The target is a tail assembly chaperone with the sequence: MSKIVNITDKLNFEENPALQIGEMQVEVHADAETVLRLMGTFKDKDEADINTVTEMMGLLFDPEAVEQLCAMKKDGKKLSAKSLMVIVQEAMNLVMGEDSPGEQ

The starting binder is a 119-residue nanobody (VHH): QWQLVESGGGLVQAGGSLRLSCTASGFIAGIYLTGWYRQTAGNEREWVAFILRKGITYYADSVKGRFTISRDNAKNTVYLQMNSLKPEDTAVYYCATIGLLPGSIRVYWGQGTPVTVSS

Here is the predicted structure of the unmutated complex.
Amino acid sequence: MSKIVNITDKLNFEENPALQIGEMQVEVHADAETVLRLMGTFKDKDEADINTVTEMMGLLFDPEAVEQLCAMKKDGKKLSAKSLMVIVQEAMNLVMGEDSPGEQ
Amino acid sequence: QWQLVESGGGLVQAGGSLRLSCTASGFIAGIYLTGWYRQTAGNEREWVAFILRKGITYYADSVKGRFTISRDNAKNTVYLQMNSLKPEDTAVYYCATIGLLPGSIRVYWGQGTPVTVSS
Repeated sequence: MSKIVNITDKLNFEENPALQIGEMQVEVHADAETVLRLMGTFKDKDEADINTVTEMMGLLFDPEAVEQLCAMKKDGKKLSAKSLMVIVQEAMNLVMGEDSPGEQ
Repeated sequence: QWQLVESGGGLVQAGGSLRLSCTASGFIAGIYLTGWYRQTAGNEREWVAFILRKGITYYADSVKGRFTISRDNAKNTVYLQMNSLKPEDTAVYYCATIGLLPGSIRVYWGQGTPVTVSS
């Protein structure tokens, strides 16, 4: 009998996590391909600029979700650029499983 | 403030091995998203390998099976064990750690360690 090794239990096939933002629940792509592509966005940059953040949003979220996030309003005000950065950071935390600097 | 110090580069013959080290100090020593990039002349840096907090590793296709990334938390050091080296692996290797700071996503780079693989 040929040797067959089942490695299914050693693999991670988790469902994608989601962020709750107000009443909106946004799926975050947490698969291996997304992780690899996110790492490619940093090349030789010291800080994510707006183009990098935009690219990361397109990797982390479905196109429809990105449009909804950009159009989101609370009390008649759109999300600030800082808030969009926070959303990307929280999505990155879900994907990477990393703690923020300064945590134990 | 902070440092990333790379070491272990050098000249090696094809088929040989090198171990690169990246030691973090300062506030970045607790950042767990650490990896290696490499750069050949005239090209952009390309990622090589990453290690996440939980020990999950990722490798570029060109180095899978030959390179191994690992971490020694006691020394705040990430290693890249490079085996079966090929002339195509010749590059400057950069350690990088990625910080998810309030209002900012920053990359902290080392100064680079050159690796030359002769045929």

The site spans two stretches of the target. One runs from helical A32, V35, L36, M39, F42 and K43 through a charged loop, D44 to A48, to M56. The other runs from helical M85, Q89, M92, N93 and M96 into an acidic tail. Numbering is sequential along each chain and follows no antibody scheme. All structures and effects on binding are computational predictions, not measurements. Each variant is built on and compared with the running best, initially the starting binder.

L to Y at position 33 (CDR1), with R to P at position 53 (CDR2), leaves predicted affinity about the same. Y33 gives up target M39, keeps M96, reaches G97 and hydrogen-bonds to N93. P53 meets target G97 without arginine's salt bridge to D99, and binder S104 loses its hydrogen bond to target E47. Gains and losses may cancel, and neither mutation is kept.

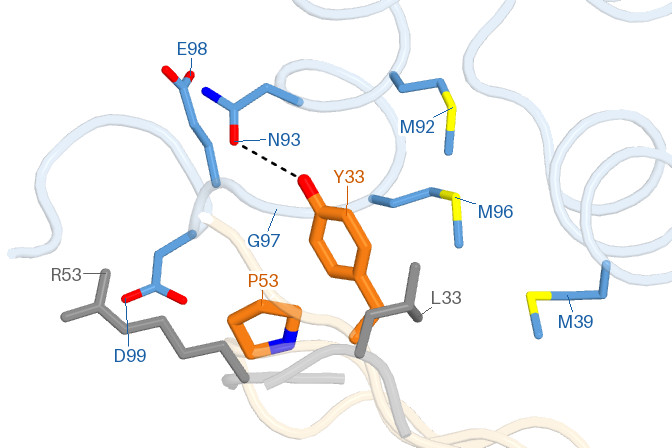
L to Y at position 33 and R to P at position 53, with old side chains gray, new ones orange and target residues, including M39, M96 and D99, blue. Dashes in these pictures mark polar contacts in a single prediction; the description keeps to bonds found in a majority of the models.

I to S at position 105 (CDR3) is predicted to impair binding severely. The isoleucine sits among target F42, A48, M56, M85 and Q89, and its backbone hydrogen-bonds to that of A48. The serine variant cannot be placed reliably, but a small polar side chain would probably leave this largely hydrophobic pocket unfilled.

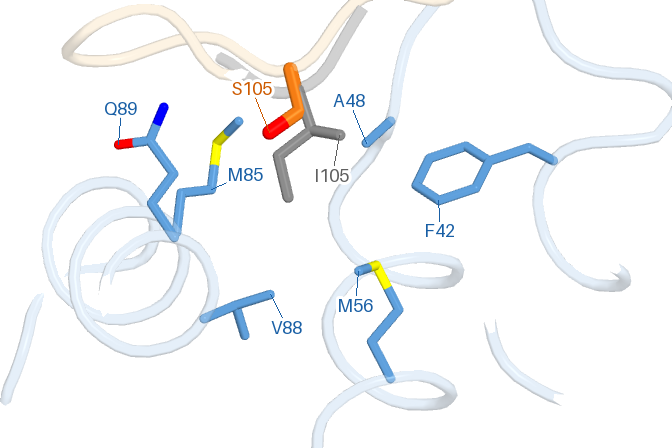
I to S at position 105, among target F42, A48, M56 and M85.

With R to V at position 53, predicted affinity is lower. Arginine forms a salt bridge with target D99, while the valine variant yields no dependable pose. Lost charge is an incomplete explanation, since proline was tolerated here alongside Y33.

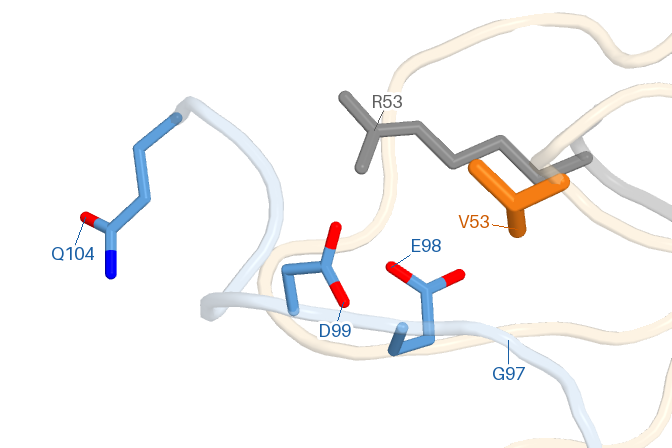
R to V at position 53, near target G97, E98 and D99.

Together, L to V at position 33 and S to R at position 104 (CDR3) are predicted to improve binding. V33 stays against target M39 but leaves M96, which binder Y32 now contacts. R104 replaces a hydrogen bond to target E47 with a salt bridge and keeps its backbone bond to Q89. In the framework, Y37 gains target K43, while R45 and W109 lose target D44. Charge pairing or repacking could be responsible, and both mutations enter the running best.

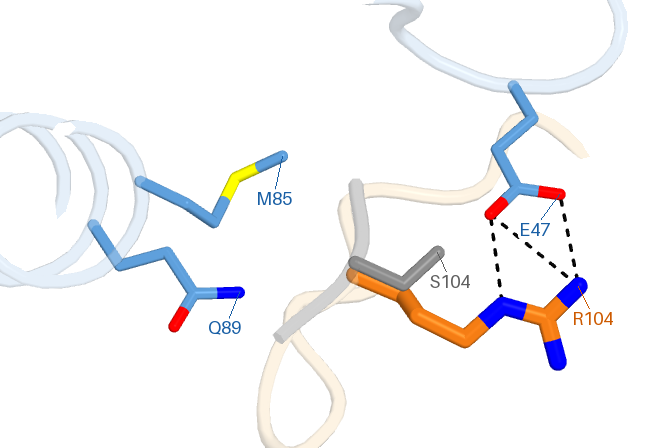
S to R at position 104, with target E47, M85 and Q89.

R to G at position 106 (CDR3) lowers predicted affinity. Arginine lies along target E47 and forms a salt bridge with it, whereas glycine only grazes D46 and E47. Losing that side chain probably matters, and glycine may also loosen the binder's loop.

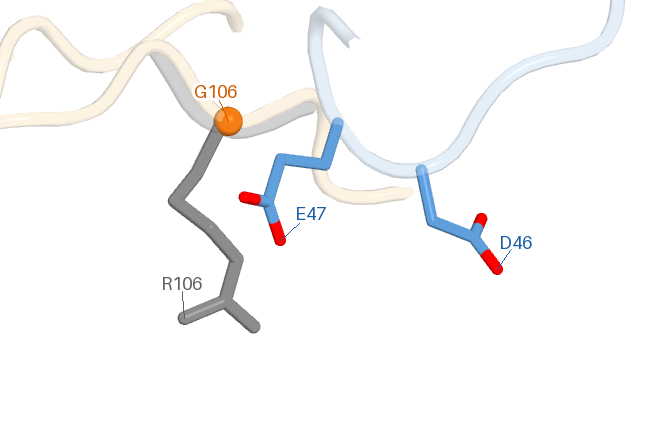
R to G at position 106, beside target D46 and E47.

G to Y at position 103 (CDR3) makes little difference to predicted binding. Glycine hardly reaches target M85 and Q89, while tyrosine rests against K82 and V86. There seems to be room for a ring at this edge of the site but no reward for it, and glycine stays.

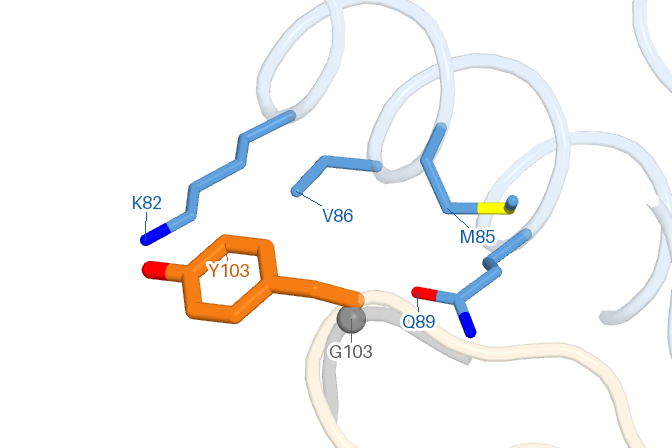
G to Y at position 103, with target K82, M85, V86 and Q89.

R to E at position 104 is predicted to impair binding. The backbone hydrogen bond to target Q89 survives, but the salt bridge to E47 gives way to neighbouring negative charges. Their repulsion is the likely cost, despite a new contact between binder K54 and target E98.

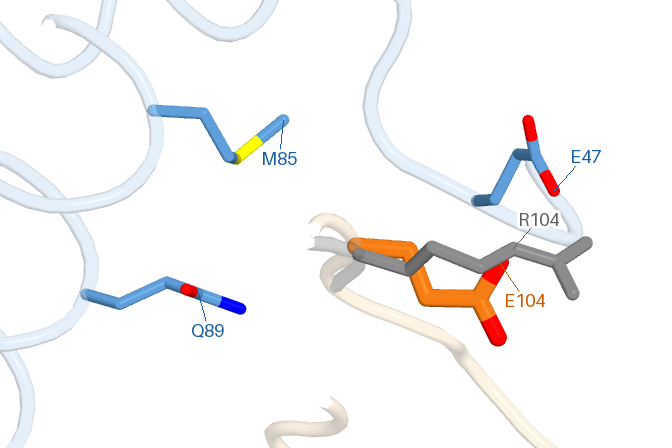
R to E at position 104, near target E47 and Q89.

For Y to W at position 58 (CDR2), predicted affinity is much lower. Both rings lie against target A32, V35 and L36, so the contacts do not explain the drop. The bulkier indole may fit this helical surface less well.

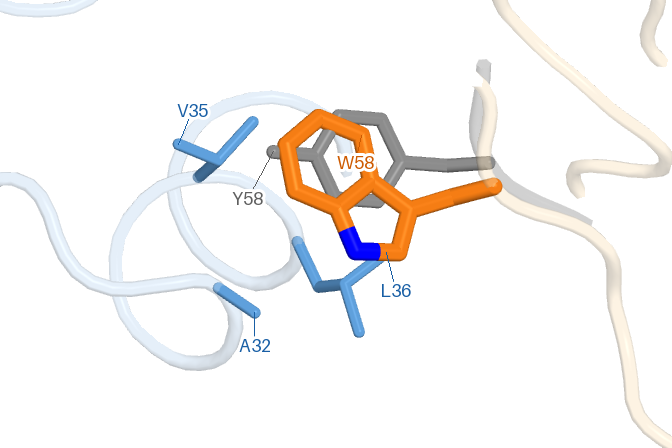
Y to W at position 58, against target A32, V35 and L36.

Y to V at position 32 (CDR1) gives higher predicted affinity. Tyrosine hydrogen-bonds to target N93 and touches M96 and G97, while valine retains only M96. Meanwhile, binder K54 gains a hydrogen bond to the backbone of target L94 and contact with E98, and binder L100 reaches target N93. The smaller side chain may let neighbouring loops settle closer. V32 joins the running best.

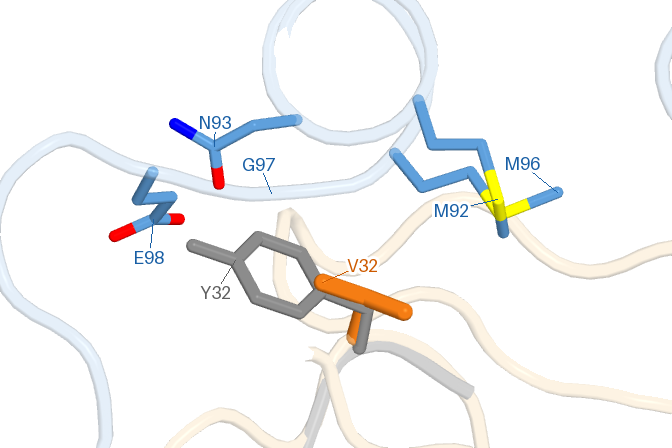
Y to V at position 32, with target N93, M96 and G97.

Combining F to Y at position 50 (CDR2) with I to L at position 105 is predicted to impair binding greatly. Y50 keeps target L36 and M39 but loses V35. L105 retains isoleucine's partners, and binder W109 loses its hydrogen bond to target D46. A hydroxyl on a hydrophobic patch or altered branching in the pocket could be at fault, and the effects cannot be separated.

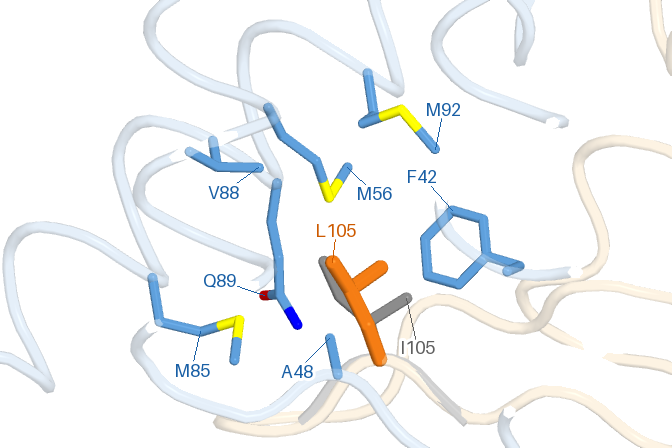
I to L at position 105, among target F42, A48, M56 and M85.

V to P at position 32 sharply lowers predicted affinity. Contact with target M96 disappears, leaving only a brush with S100. Binder F50 loses target V35, binder R53 loses target G97, and binder K54 loses its bond to target L94. Proline's constrained backbone may reshape CDR1 and disturb CDR2 in turn.

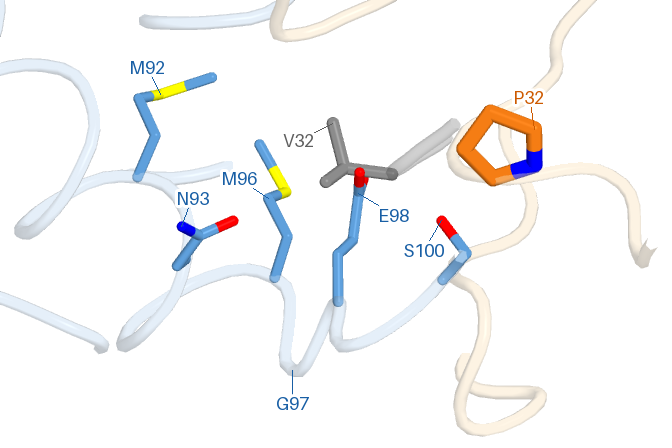
V to P at position 32, near target M96, G97 and S100.

Predicted binding is essentially unchanged by R to K at position 53. In the running best, arginine touches target G97 and forms a backbone-to-backbone hydrogen bond with M96. Lysine keeps G97 and trades that bond for contact with E98, apparently an even exchange. Arginine is retained.

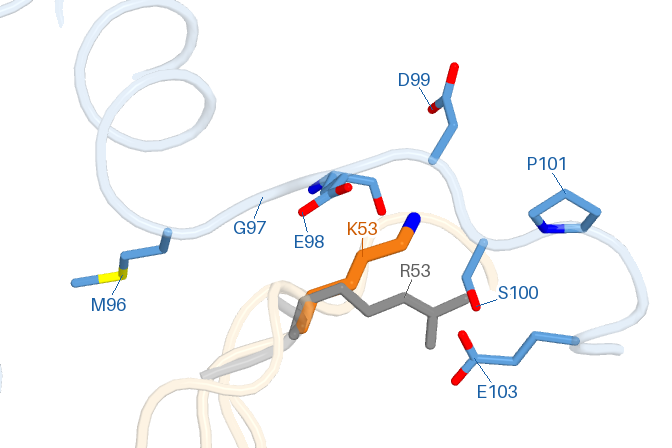
R to K at position 53, with target M96, G97 and E98.

A to P at position 29 (CDR1), with V to I at position 107 (CDR3), gives similar predicted affinity. Neither residue at position 29 engages the target steadily. I107 preserves valine's contact with target F42 and backbone bond to D46, and adds K45 and E47. Possibly offsetting this, binder I105 loses target F42 and binder W109 loses its bond to target D46. Neither mutation is carried forward.

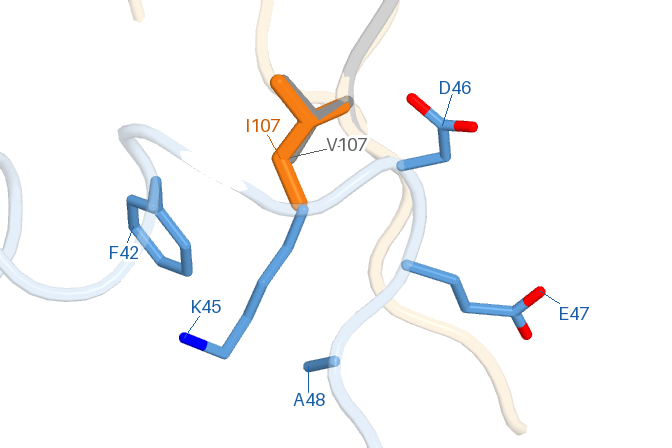
V to I at position 107, with target F42, K45, D46 and E47.

R to K at position 53 plus Y to W at position 58 is predicted to impair binding. K53 again trades the bond to target M96 for contact with E98, and W58 keeps tyrosine's partners. Binder K54 loses target E98, and binder W109 its bond to target D46. The single mutations point to tryptophan as the likelier cause.

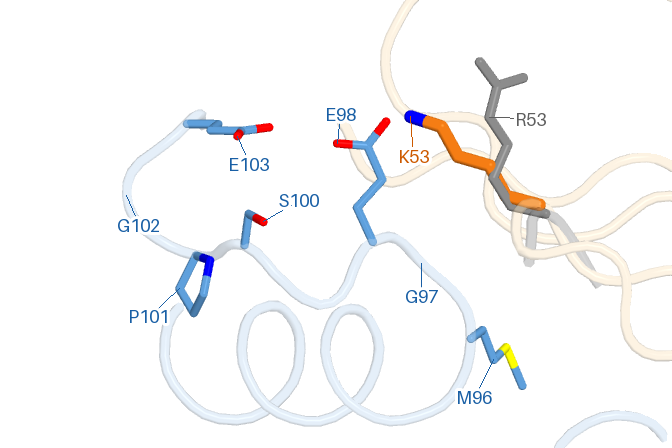
R to K at position 53, beside target M96, G97 and E98.

After V to N at position 107, predicted affinity holds about level. Asparagine maintains contact with target F42 and the backbone bond to D46, suggesting that backbone pairing matters more here than hydrophobicity. Binder Y37 and E44 lose polar bonds to target M39 and K43, while binder K54 and I98 gain contact with target V95 and M92. Valine stays.

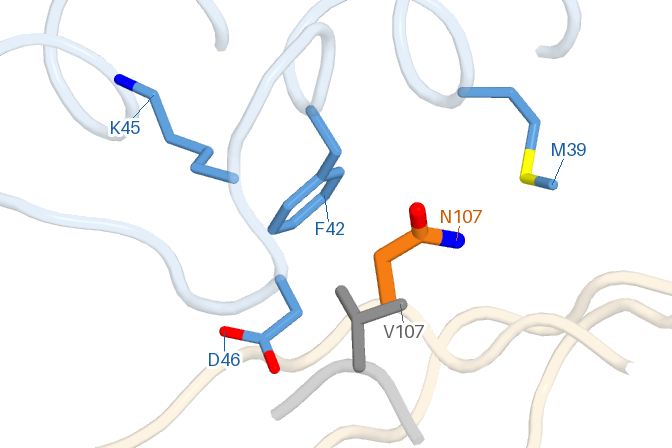
V to N at position 107, near target F42 and D46.

Predicted affinity is lower with I to T at position 28 (CDR1) and V to Y at position 32. Position 28 has no lasting target contact either way. Y32 regains its hydrogen bond to target N93, but binder F50 loses target V35 and L36, and binder K54 its bond to target L94. This agrees with the earlier preference for valine, although T28 may contribute.

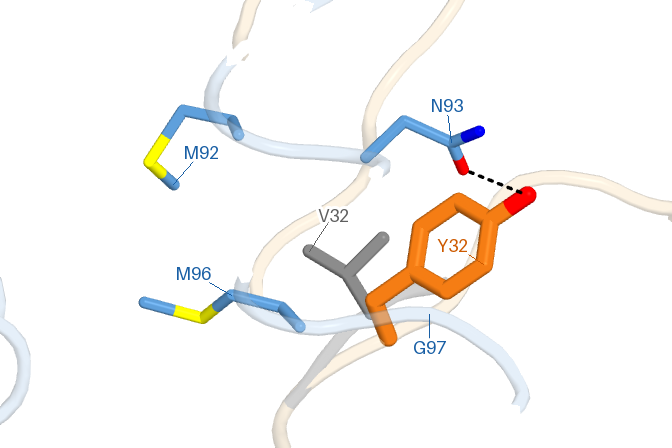
V to Y at position 32, with target N93, M96 and G97.

I to S at position 28, with R to H at position 53, has little predicted effect on binding. S28 makes no steady target contact, and histidine reproduces arginine's backbone bond to target M96 and contact with G97. Neither interaction appears to need arginine's charge. The running best is unchanged.

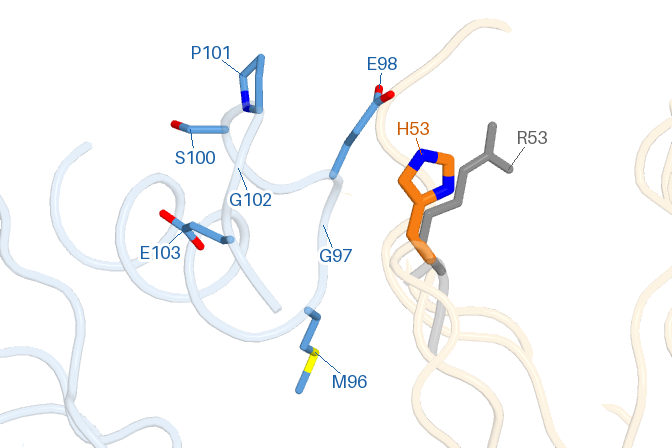
R to H at position 53, near target M96 and G97.

R to K at position 53 and R to S at position 104 together leave predicted affinity much as it was, and neither is kept. K53 here preserves the backbone bond to target M96. S104 replaces the salt bridge to target E47 with a hydrogen bond, and binder W109 loses its bond to target D46. Serine seems adequate, which cautions against crediting R104 alone for the earlier paired gain.

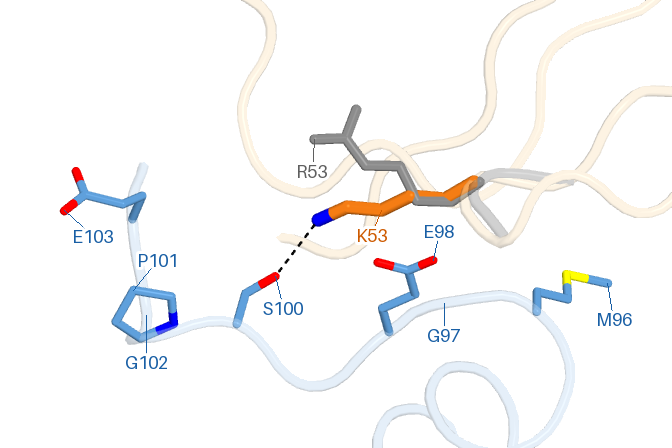
R to K at position 53, alongside target M96, G97 and E98.

The best design overall carries Y to V at position 32, L to V at position 33 and S to R at position 104. Its predicted affinity is much higher than that of the starting binder, and its interface is modelled with moderate confidence. Its sequence is: QWQLVESGGGLVQAGGSLRLSCTASGFIAGIVVTGWYRQTAGNEREWVAFILRKGITYYADSVKGRFTISRDNAKNTVYLQMNSLKPEDTAVYYCATIGLLPGRIRVYWGQGTPVTVSS

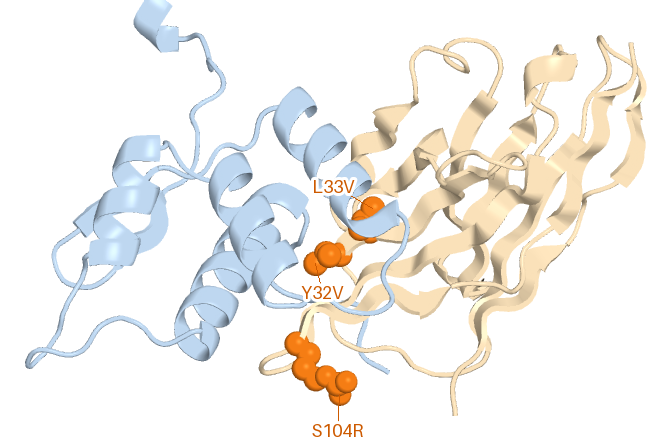
The whole final complex, with the target pale blue, the binder pale orange and side chains that differ from the start as orange spheres.

Against this target, the predictions favor closely fitted hydrophobic side chains: binder I105 in the pocket around target F42, M56 and M85, and binder F50 and Y58 on the helix bearing target V35 and L36. In CDR1 they favor compact valine at position 32, facing target M96, while V33 is supported only as part of a pair. Near target E47, they favor arginine at binder position 106 and arginine or serine at 104. Binder positions 53 and 107, which bond through their backbones, accept several side chains, and extra contacts at position 103 bring no predicted gain. The binder changes to avoid are serine at 105, tryptophan at 58, proline or tyrosine at 32, glutamate at 104, glycine at 106, valine at 53, and tyrosine at 50 combined with leucine at 105.